# Fitting a minibinder to the edge of a blue light sensor

An exposed protein strand poses two chemical problems at once. Its backbone needs hydrogen-bond partners in just the right places, while its side chains may ask for both grease and charge. Our site, on a blue light sensor protein from Stenotrophomonas (possibly just one domain of it), has such a strand, with leucines lying among glutamates and arginines.

Target sequence: MPLRAIAYASEAIPGLSMDHVDDLSRGAARFNLEAGVTGVLLYDGHRFLQYIEGPEDSINVVYSRILGARSHCELLELGRGRVSGRFFPYWSMRLLWTDPADIRSVARGNWSGLSRGGALRQLGQVVAPHLA

Starting minibinder, 94 residues: NEEPLYLYPYLLENGGNAKMIIQLKNEEGEIVFRAALPLETDNTFDEAFRRLMRTIRTGSPAQQRRYGRFFRENRGEFERLYFRVLAELRRLRQ

The predicted pose of the binder on its target:
């Protein structure tokens, strides 16, 4: 099955509580599980960065929901394309609370072609401590 | 590698939550840039333009140069299309 991936960064709306972000993440995880989508969501209290991967139709549906979501604004799509395998097969959606510098660094990385040596490697480095 | 880019903004309206989706396509028809900005009936173009430029600055240096340049050089076209999208939102809200 061909896999697609999309990454984006966005600004959270003012006033999102920790409980609201957790609820949004759990809802996304339930939906993404049914859609066969895996990925991670970084949050630093002000900005989101998300990477999702899965079958093309599923990715299109999930991303349409992301674009229309009320929880964030000022979205920039960082990259999209084909991937040869899942980078985060373990989670339908894993929320990670990170430093602003992590999101800034990953967002500014090289997303071209979804190369595993570019921004995806940087993202993997941010995620790695949470795998242990 | 500054091939021509073509601007395609549109309104995404969902239950009173309105956004402008801003896309650029290359000559092959591929979407090479996409951003989403909040849209309210009282927004000004200058505010929308500043928000877009701020959004672009969160991306890679290459994206900032390529897309920042595009929108600065094509500000007039973006403004014209922005008002078409805004007019559509105003009709939906009235």
């Amino acid at each position: 099955m061909p896999l697609r991936a999309i990454a984006y960064a966005s600004e959270a709306i003012p006033g999102l509580s920790m409980d609201h972000v957790d609820d949004l993440s759990r809802g996304a995880a339930r939906f993404n599980l049914e859609a066969g989508v895996t990925g991670v969501l970084l949050y630093d209290g002000h900005r989101f960065l998300q990477y999702i991967e899965g079958p093309e139709d599923s990715i299109n549906v999930v991303y349409s929901r992301i674009l229309g979501a009320r929880s964030h604004c000022e979205l920039l799509e960082l990259g999209r394309g084909r991937v040869s395998g899942r980078f985060f097969p373990y989670w339908s959606m894993r929320l990670l609370w990170t430093d602003p510098a992590d999101i800034r660094s990953v967002a500014r990385g090289n997303w071209s072609g979804l190369s595993r040596g570019g921004a995806l490697r940087q993202l993997g480095q941010v995620v790695a401590p949470h795998l242990a | 590698n500054e091939e021509p880019l073509y601007l395609y903004p549109y309104l995404l309206e969902n239950g009173g939550n309105a956004k402008m989706i801003i896309q650029l396509k290359n000559e092959e028809g591929e979407i090479v840039f996409r951003a989403a900005l909040p849209l309210e009936t009282d927004n000004t173009f200058d505010e929308a333009f500043r928000r877009l430029m701020r959004t672009i600055r969160t991306g890679s240096p290459a994206q900032q140069r390529r897309y920042g340049r595009f929108f600065r050089e094509n500000r007039g076209e973006f403004e014209r299309l922005y008002f078409r999208v805004l007019a559509e939102l105003r009709r939906l809200r009235q």

All structures here are models, and the effects on binding are computed from them rather than measured.

At the start, the binder's strand 3 pairs with the target's strand around E74 to E77. Binder strands 1 and 2 meet the target's helix end and loop, from L67 to H72, and two binder helices lie near target L76 and R108.

Each candidate is compared with the parent, the best design so far, and its changes carry forward only if it does better. Changes are always in the binder.

## Strand 2 and helix 1

How do K19M and T55K alter the interaction with the target?

Result: The predicted interaction is greatly diminished.

K19, on strand 2, hydrogen-bonds to the backbone of target L67, A69 and H72. Methionine cannot replace those bonds, and binder N17 also loses its bond to target G68. In helix 1, K55 keeps threonine's contact with target L76 and adds a salt bridge to target E11 and a bond to target E74's backbone. These gains apparently cannot cover the losses.

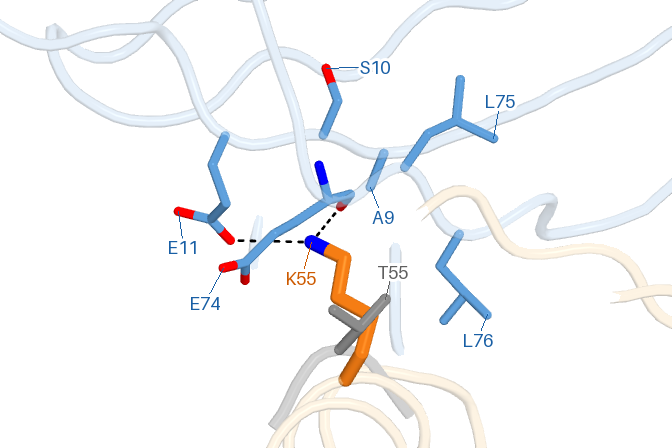
T55K near target E11, E74, L75 and L76, with the old side chain gray, the new one orange and target residues blue. Only one of the repeated predictions is pictured each time, with dashes for its possible hydrogen bonds; only those that persist from model to model count as bonds in the text.

Would ordering A48V give me a better binder?

Result: Yes, a better binder is predicted, and it becomes the parent.

Neither alanine nor valine makes steady contact with the target from this helix 1 position, so contacts don't explain the gain. Valine may improve packing within the binder.

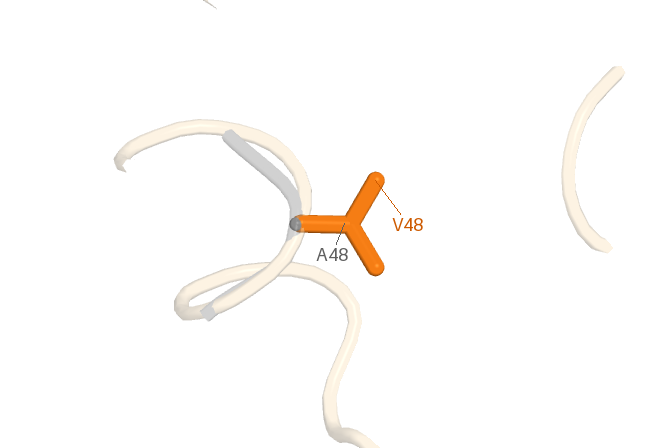
A48V, with no target residue close enough to draw.

What's the verdict on G15A, K19E and R51K?

Result: Unfavourable, with much weaker predicted binding.

The candidate has no reliably modelled position on the target. In the parent, loop residue G15 bonds through its backbone to target R70, and R51 in helix 1 forms a salt bridge with target E74. K19E is a plausible culprit, since it offers negative charge to backbone oxygens that suit a hydrogen-bond donor, but it is not isolated.

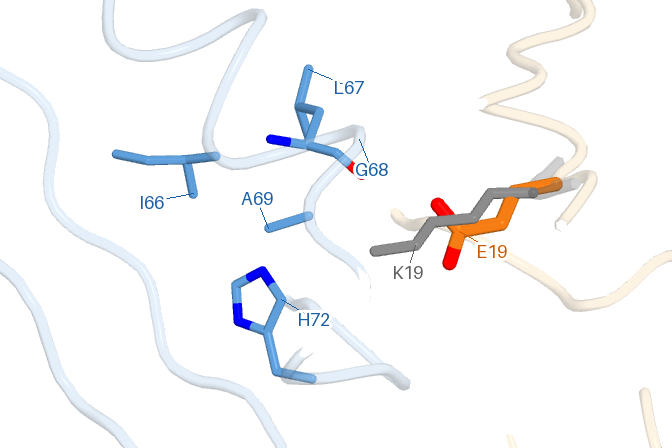
K19E, with the variant laid onto the parent's pose, near target L67, A69 and H72.

Should I prioritize G15D, N17Y and K19L?

Result: No, deprioritize them; computed binding falls sharply.

D15 keeps the backbone bond to target R70. Y17 still rests against that arginine but gives up asparagine's bond to target G68. L19 only grazes target L67, with none of lysine's hydrogen bonds, and binder L12 loses its contact there too. This end of the target's helix seems to prefer polar partners.

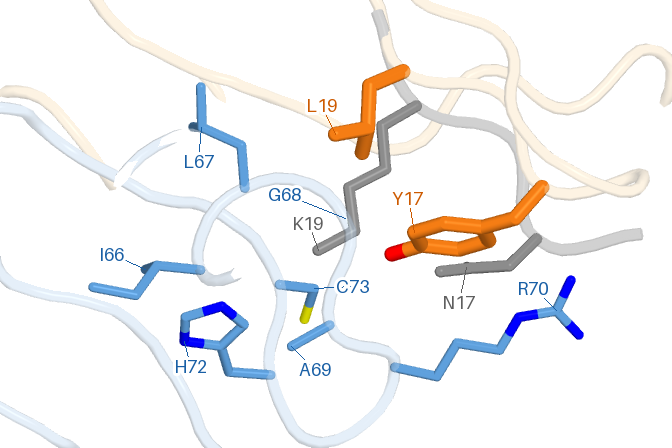
N17Y and K19L beside the target stretch from I66 to C73.

## Strand 3 and the end of helix 1

Does the L12V, A35L, R57Y variant hold the target more tightly?

Result: Seemingly not; its modelled grip loosens greatly.

On strand 1, the shorter V12 no longer reaches target L67. On strand 3, L35 settles against target L76, which alanine only brushed, while binder T55 shifts from that leucine to target E74. Y57 preserves the backbone bond to target R108. Lost packing and crowding are both possible causes.

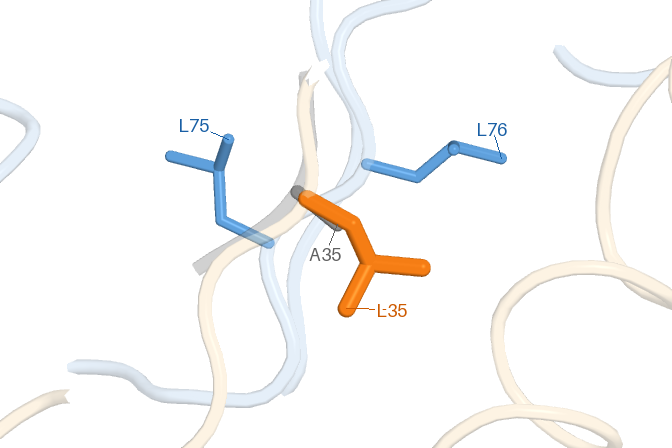
A35L beside target L75 and L76.

What does T58I do to the interaction?

Result: It leaves the predicted interaction essentially unaltered.

In this parent, T58 at the end of helix 1 only skims target L76, A107 and R108. The greasier isoleucine nestles against target R47 and L76, but the added contact brings no clear benefit, and the parent stays.

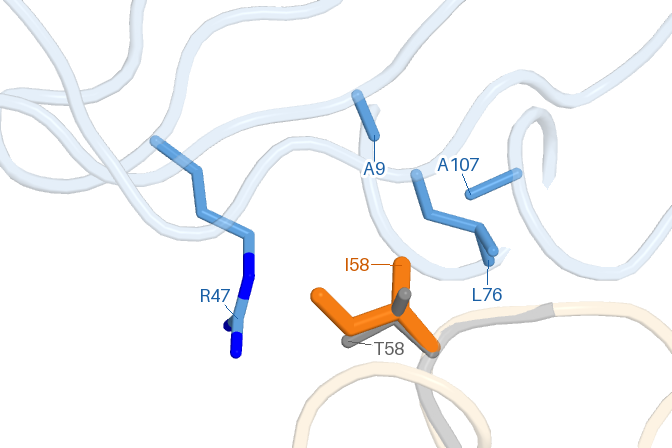
T58I among target A9, R47, L76 and A107.

Would A36Y with T58G give me a better binder?

Result: No, it is expected to be far worse.

Y36 retains alanine's backbone pairing with target E74 and L75 and lays its ring on target L67 and L75. However, binder L12 loses target L67, and binder K19 loses target A69 and H72, suggesting that the ring displaces its neighbours. G58 makes only faint contact and may also loosen helix 1.

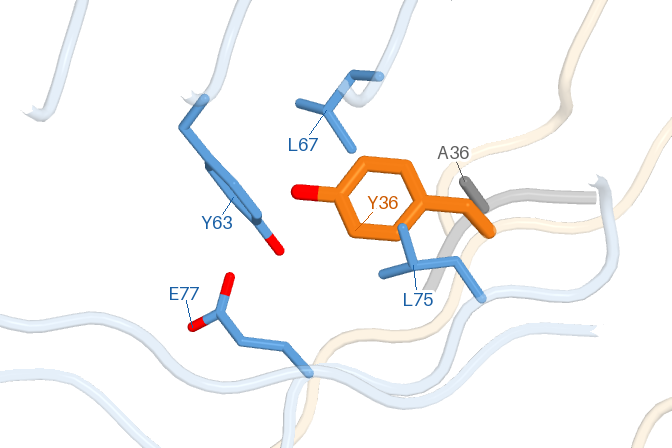
A36Y near target Y63, L67, L75 and E77.

What's the verdict on L37I?

Result: Neutral, with predicted binding about unchanged.

Leucine and isoleucine both lean on target E74 from strand 3. Moving the branch point keeps the same size and greasiness, which seems to suit this spot equally well.

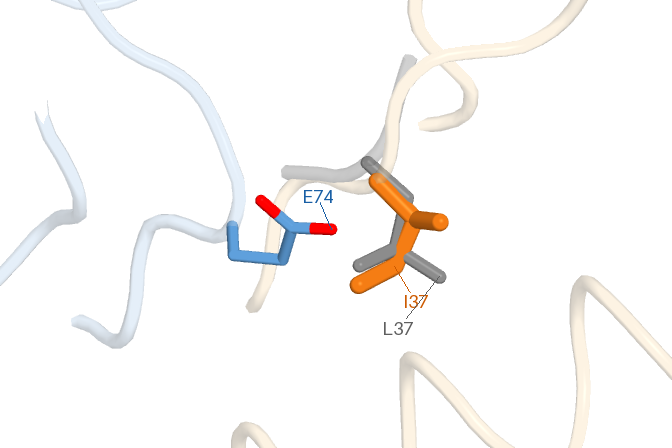
L37I beside target E74.

## The loops and their neighbours

Should I prioritize G15S and R57K?

Result: No, predicted binding falls.

S15 still bonds to target R70, and K57 to target R108. Both bonds use the binder's backbone, so they can survive a new side chain. The contacts therefore don't explain the drop.

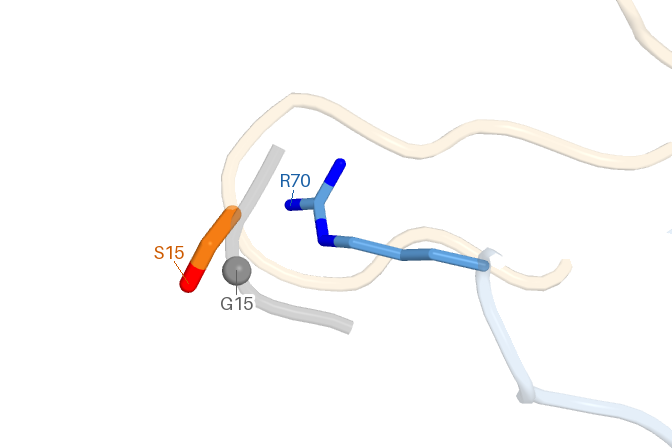
G15S beside target R70.

Does the G15Q, N17L, A35W variant hold on more tightly?

Result: Seemingly not; the computed grip is much looser.

Q15 and L17 stay in touch with target R70, but leucine cannot bond to target G68. The bulky W35 packs against and hydrogen-bonds to target E74, and binder T55 gains a bond there too. Meanwhile, binder L37 loses its packing on that glutamate and binder R54 its salt bridge. Tryptophan may be crowding out established partners.

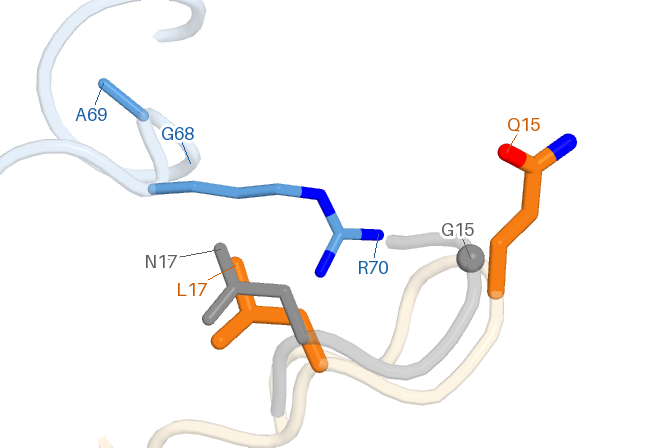
N17L and G15Q near target G68, A69 and R70.

How do G59A and L81G affect the interaction?

Result: The modelled interaction is diminished.

In the loop after helix 1, A59 brushes target L76, A107 and R108 much as glycine did. Position 81, in helix 2, has no steady target contact either way. The cost may lie in the binder's fold, as glycine often eases a turn but destabilizes a helix.

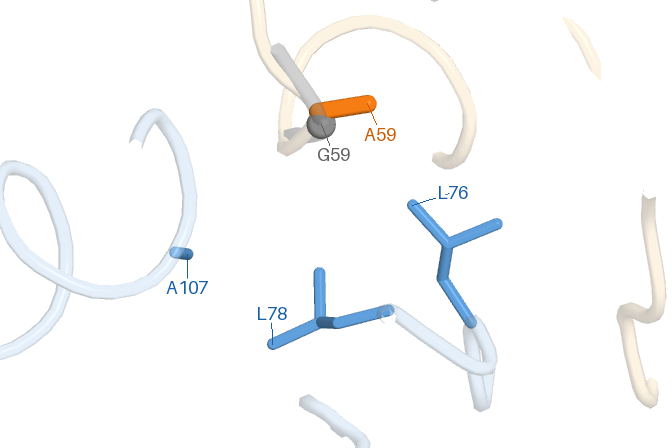
G59A near target L76, L78 and A107.

Would ordering A36Q, T55N and G59V give me a better binder?

Result: No, a far worse one is predicted.

No trustworthy pose emerges, so the new contacts are unknown. In the parent, A36 pairs with the target's strand, T55 rests on target L76 and G59 lies close by. Larger or more polar side chains could upset this close fit, though no single change can be blamed.

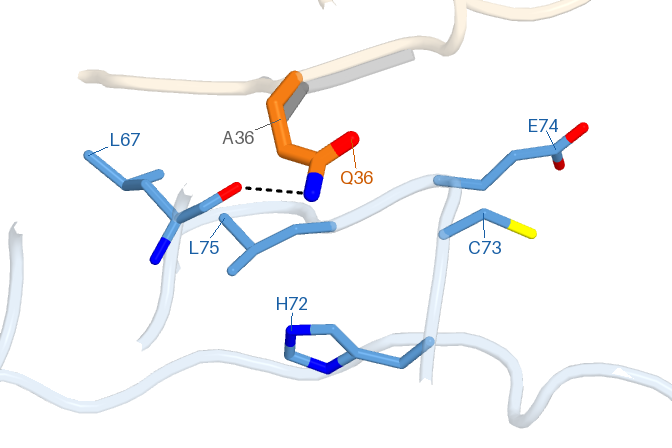
A36Q near target L67 and H72 through L75.

What's the verdict on F33I and R57M?

Result: Unfavourable, with weaker computed binding.

I33 takes over phenylalanine's contact with target L76 from strand 3, and M57 keeps the backbone bond to target R108. Binder I21 gains contact with target L67, while binder R34 loses its salt bridge to target E77. These modest shifts don't single out a cause.

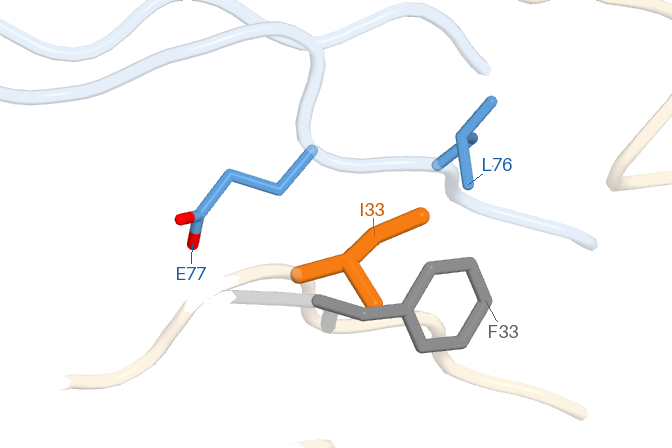
F33I beside target L76 and E77.

## Helix 2 and the interface rim

Should I prioritize Q23E, T58I and Q63M?

Result: Yes, predicted binding rises, and all three enter the parent.

In helix 2, Q63 hydrogen-bonds to the backbone of target L78, whereas M63 lies against target L76, a natural match for a flexible, greasy side chain. I58 packs against target R47, and position 23 on strand 2 makes no steady contact. Since T58I alone was neutral, Q63M is an appealing explanation, but E23 or the combination could matter.

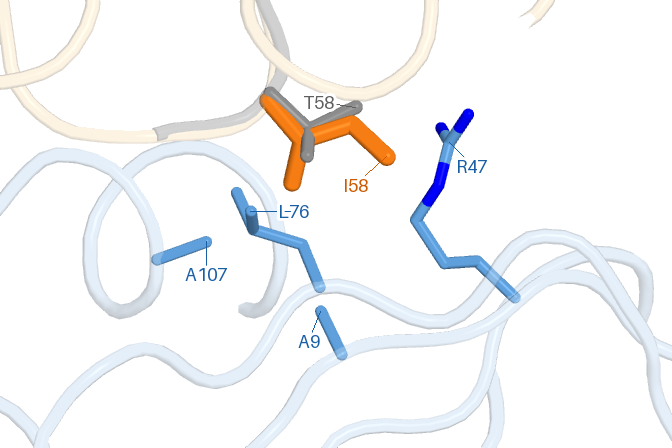
T58I near target A9, R47, L76 and A107.

Does the R34L, P38R variant hold the target more tightly?

Result: Seemingly yes; the modelled grip tightens, and this becomes the parent.

On strand 3, R34 forms a salt bridge with target E77 and touches target Y63, but sits near the like charge of target R80. L34 gives up all of that while keeping its backbone pairing and packing with target E77. R38 trades proline's contact with target C73 for a backbone bond to target E74.

Binder I31 now packs on target R80 and binder A36 on target L75, though binder R54's salt bridge to target E74 goes. Less repulsion and longer strand pairing could both contribute.

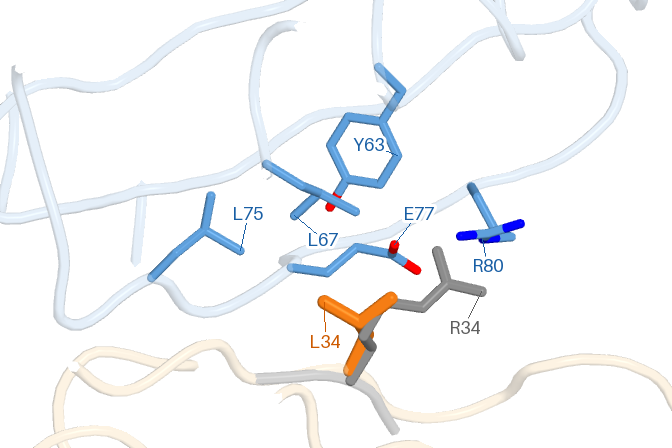
R34L among target Y63, L67, L75, E77 and R80.

How do G15W, I31L and L37P alter the interaction?

Result: They leave the predicted interaction about the same.

Even tryptophan keeps position 15's backbone bond to target R70, so glycine is apparently not essential there. Loop residue L31 eases away from target R80, P37 from target E74, and binder A36 from target L75. A new salt bridge from binder R38 to target E74 may offset the lost packing.

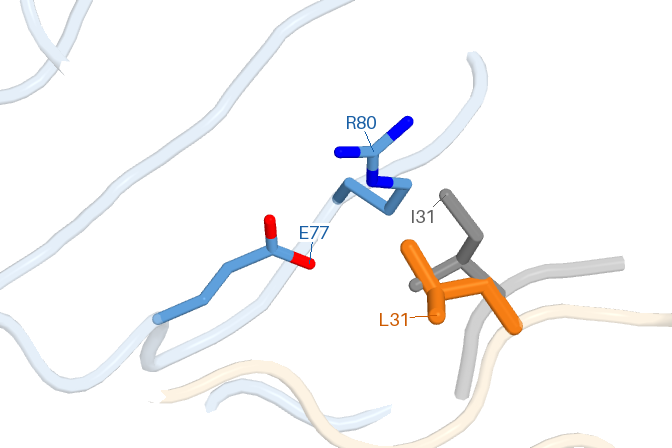
I31L near target E77 and R80.

Would F33A with Q64G give me a better binder?

Result: No, an equivalent binder is expected.

A33 loses the ring's contact with target L76, and G64 in helix 2 loses a glancing touch on target R108. Binder P61 gains packing on target R108 and binder M63 on target L78, which may compensate.

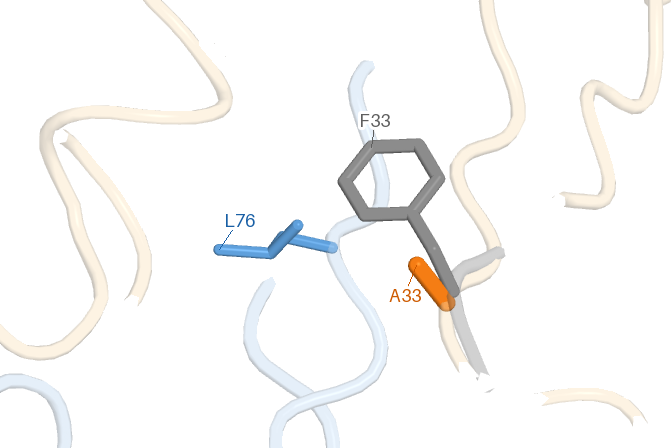
F33A beside target L76.

What's the verdict on N14K and P61W?

Result: Neutral, with no clear shift in predicted binding.

On strand 1, K14 loses asparagine's backbone bond to target R70 and only brushes it. In helix 2, W61 makes no steady contact where proline grazed target R108. Both positions seem peripheral.

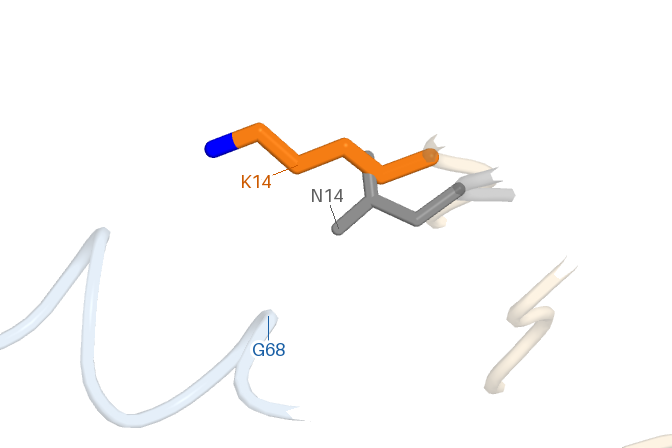
N14K near target G68.

## The whole interface

The best design carries Q23E, R34L, P38R, A48V, T58I and Q63M. It is predicted to bind far better than the start, with a confidently modelled interface.

Final sequence: NEEPLYLYPYLLENGGNAKMIIELKNEEGEIVFLAALRLETDNTFDEVFRRLMRTIRIGSPAMQRRYGRFFRENRGEFERLYFRVLAELRRLRQ

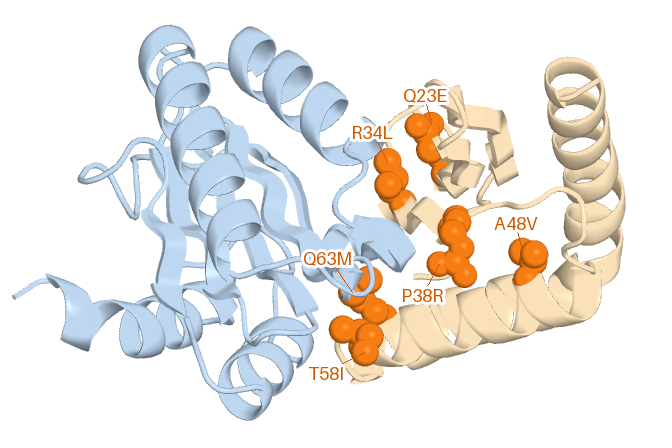
The final complex, with the target pale blue, the binder pale orange and side chains that differ from the start as orange spheres.

What does this target want? The predictions favor backbone pairing from binder positions 34, 36 and 38 to target E77, L75 and E74. They favor leucine at 34 together with arginine at 38, and small alanines at 35 and 36. Every candidate that enlarged either alanine fared much worse, though always with other changes.

At the target's helix end, they favor K19 donating hydrogen bonds to the backbone, with N17 nearby and L12 reaching target L67. Around target L76, they favor T55 and a greasy M63, with I58 against target R47 and R51 balancing target E74. Valine at 48 helps without steady target contact, while positions 14, 33, 37 and 61 look more forgiving.

The things to avoid, on these predictions, are greasy or acidic replacements for K19, bulk in the middle of the paired strand, and new contacts that come at the expense of their neighbours.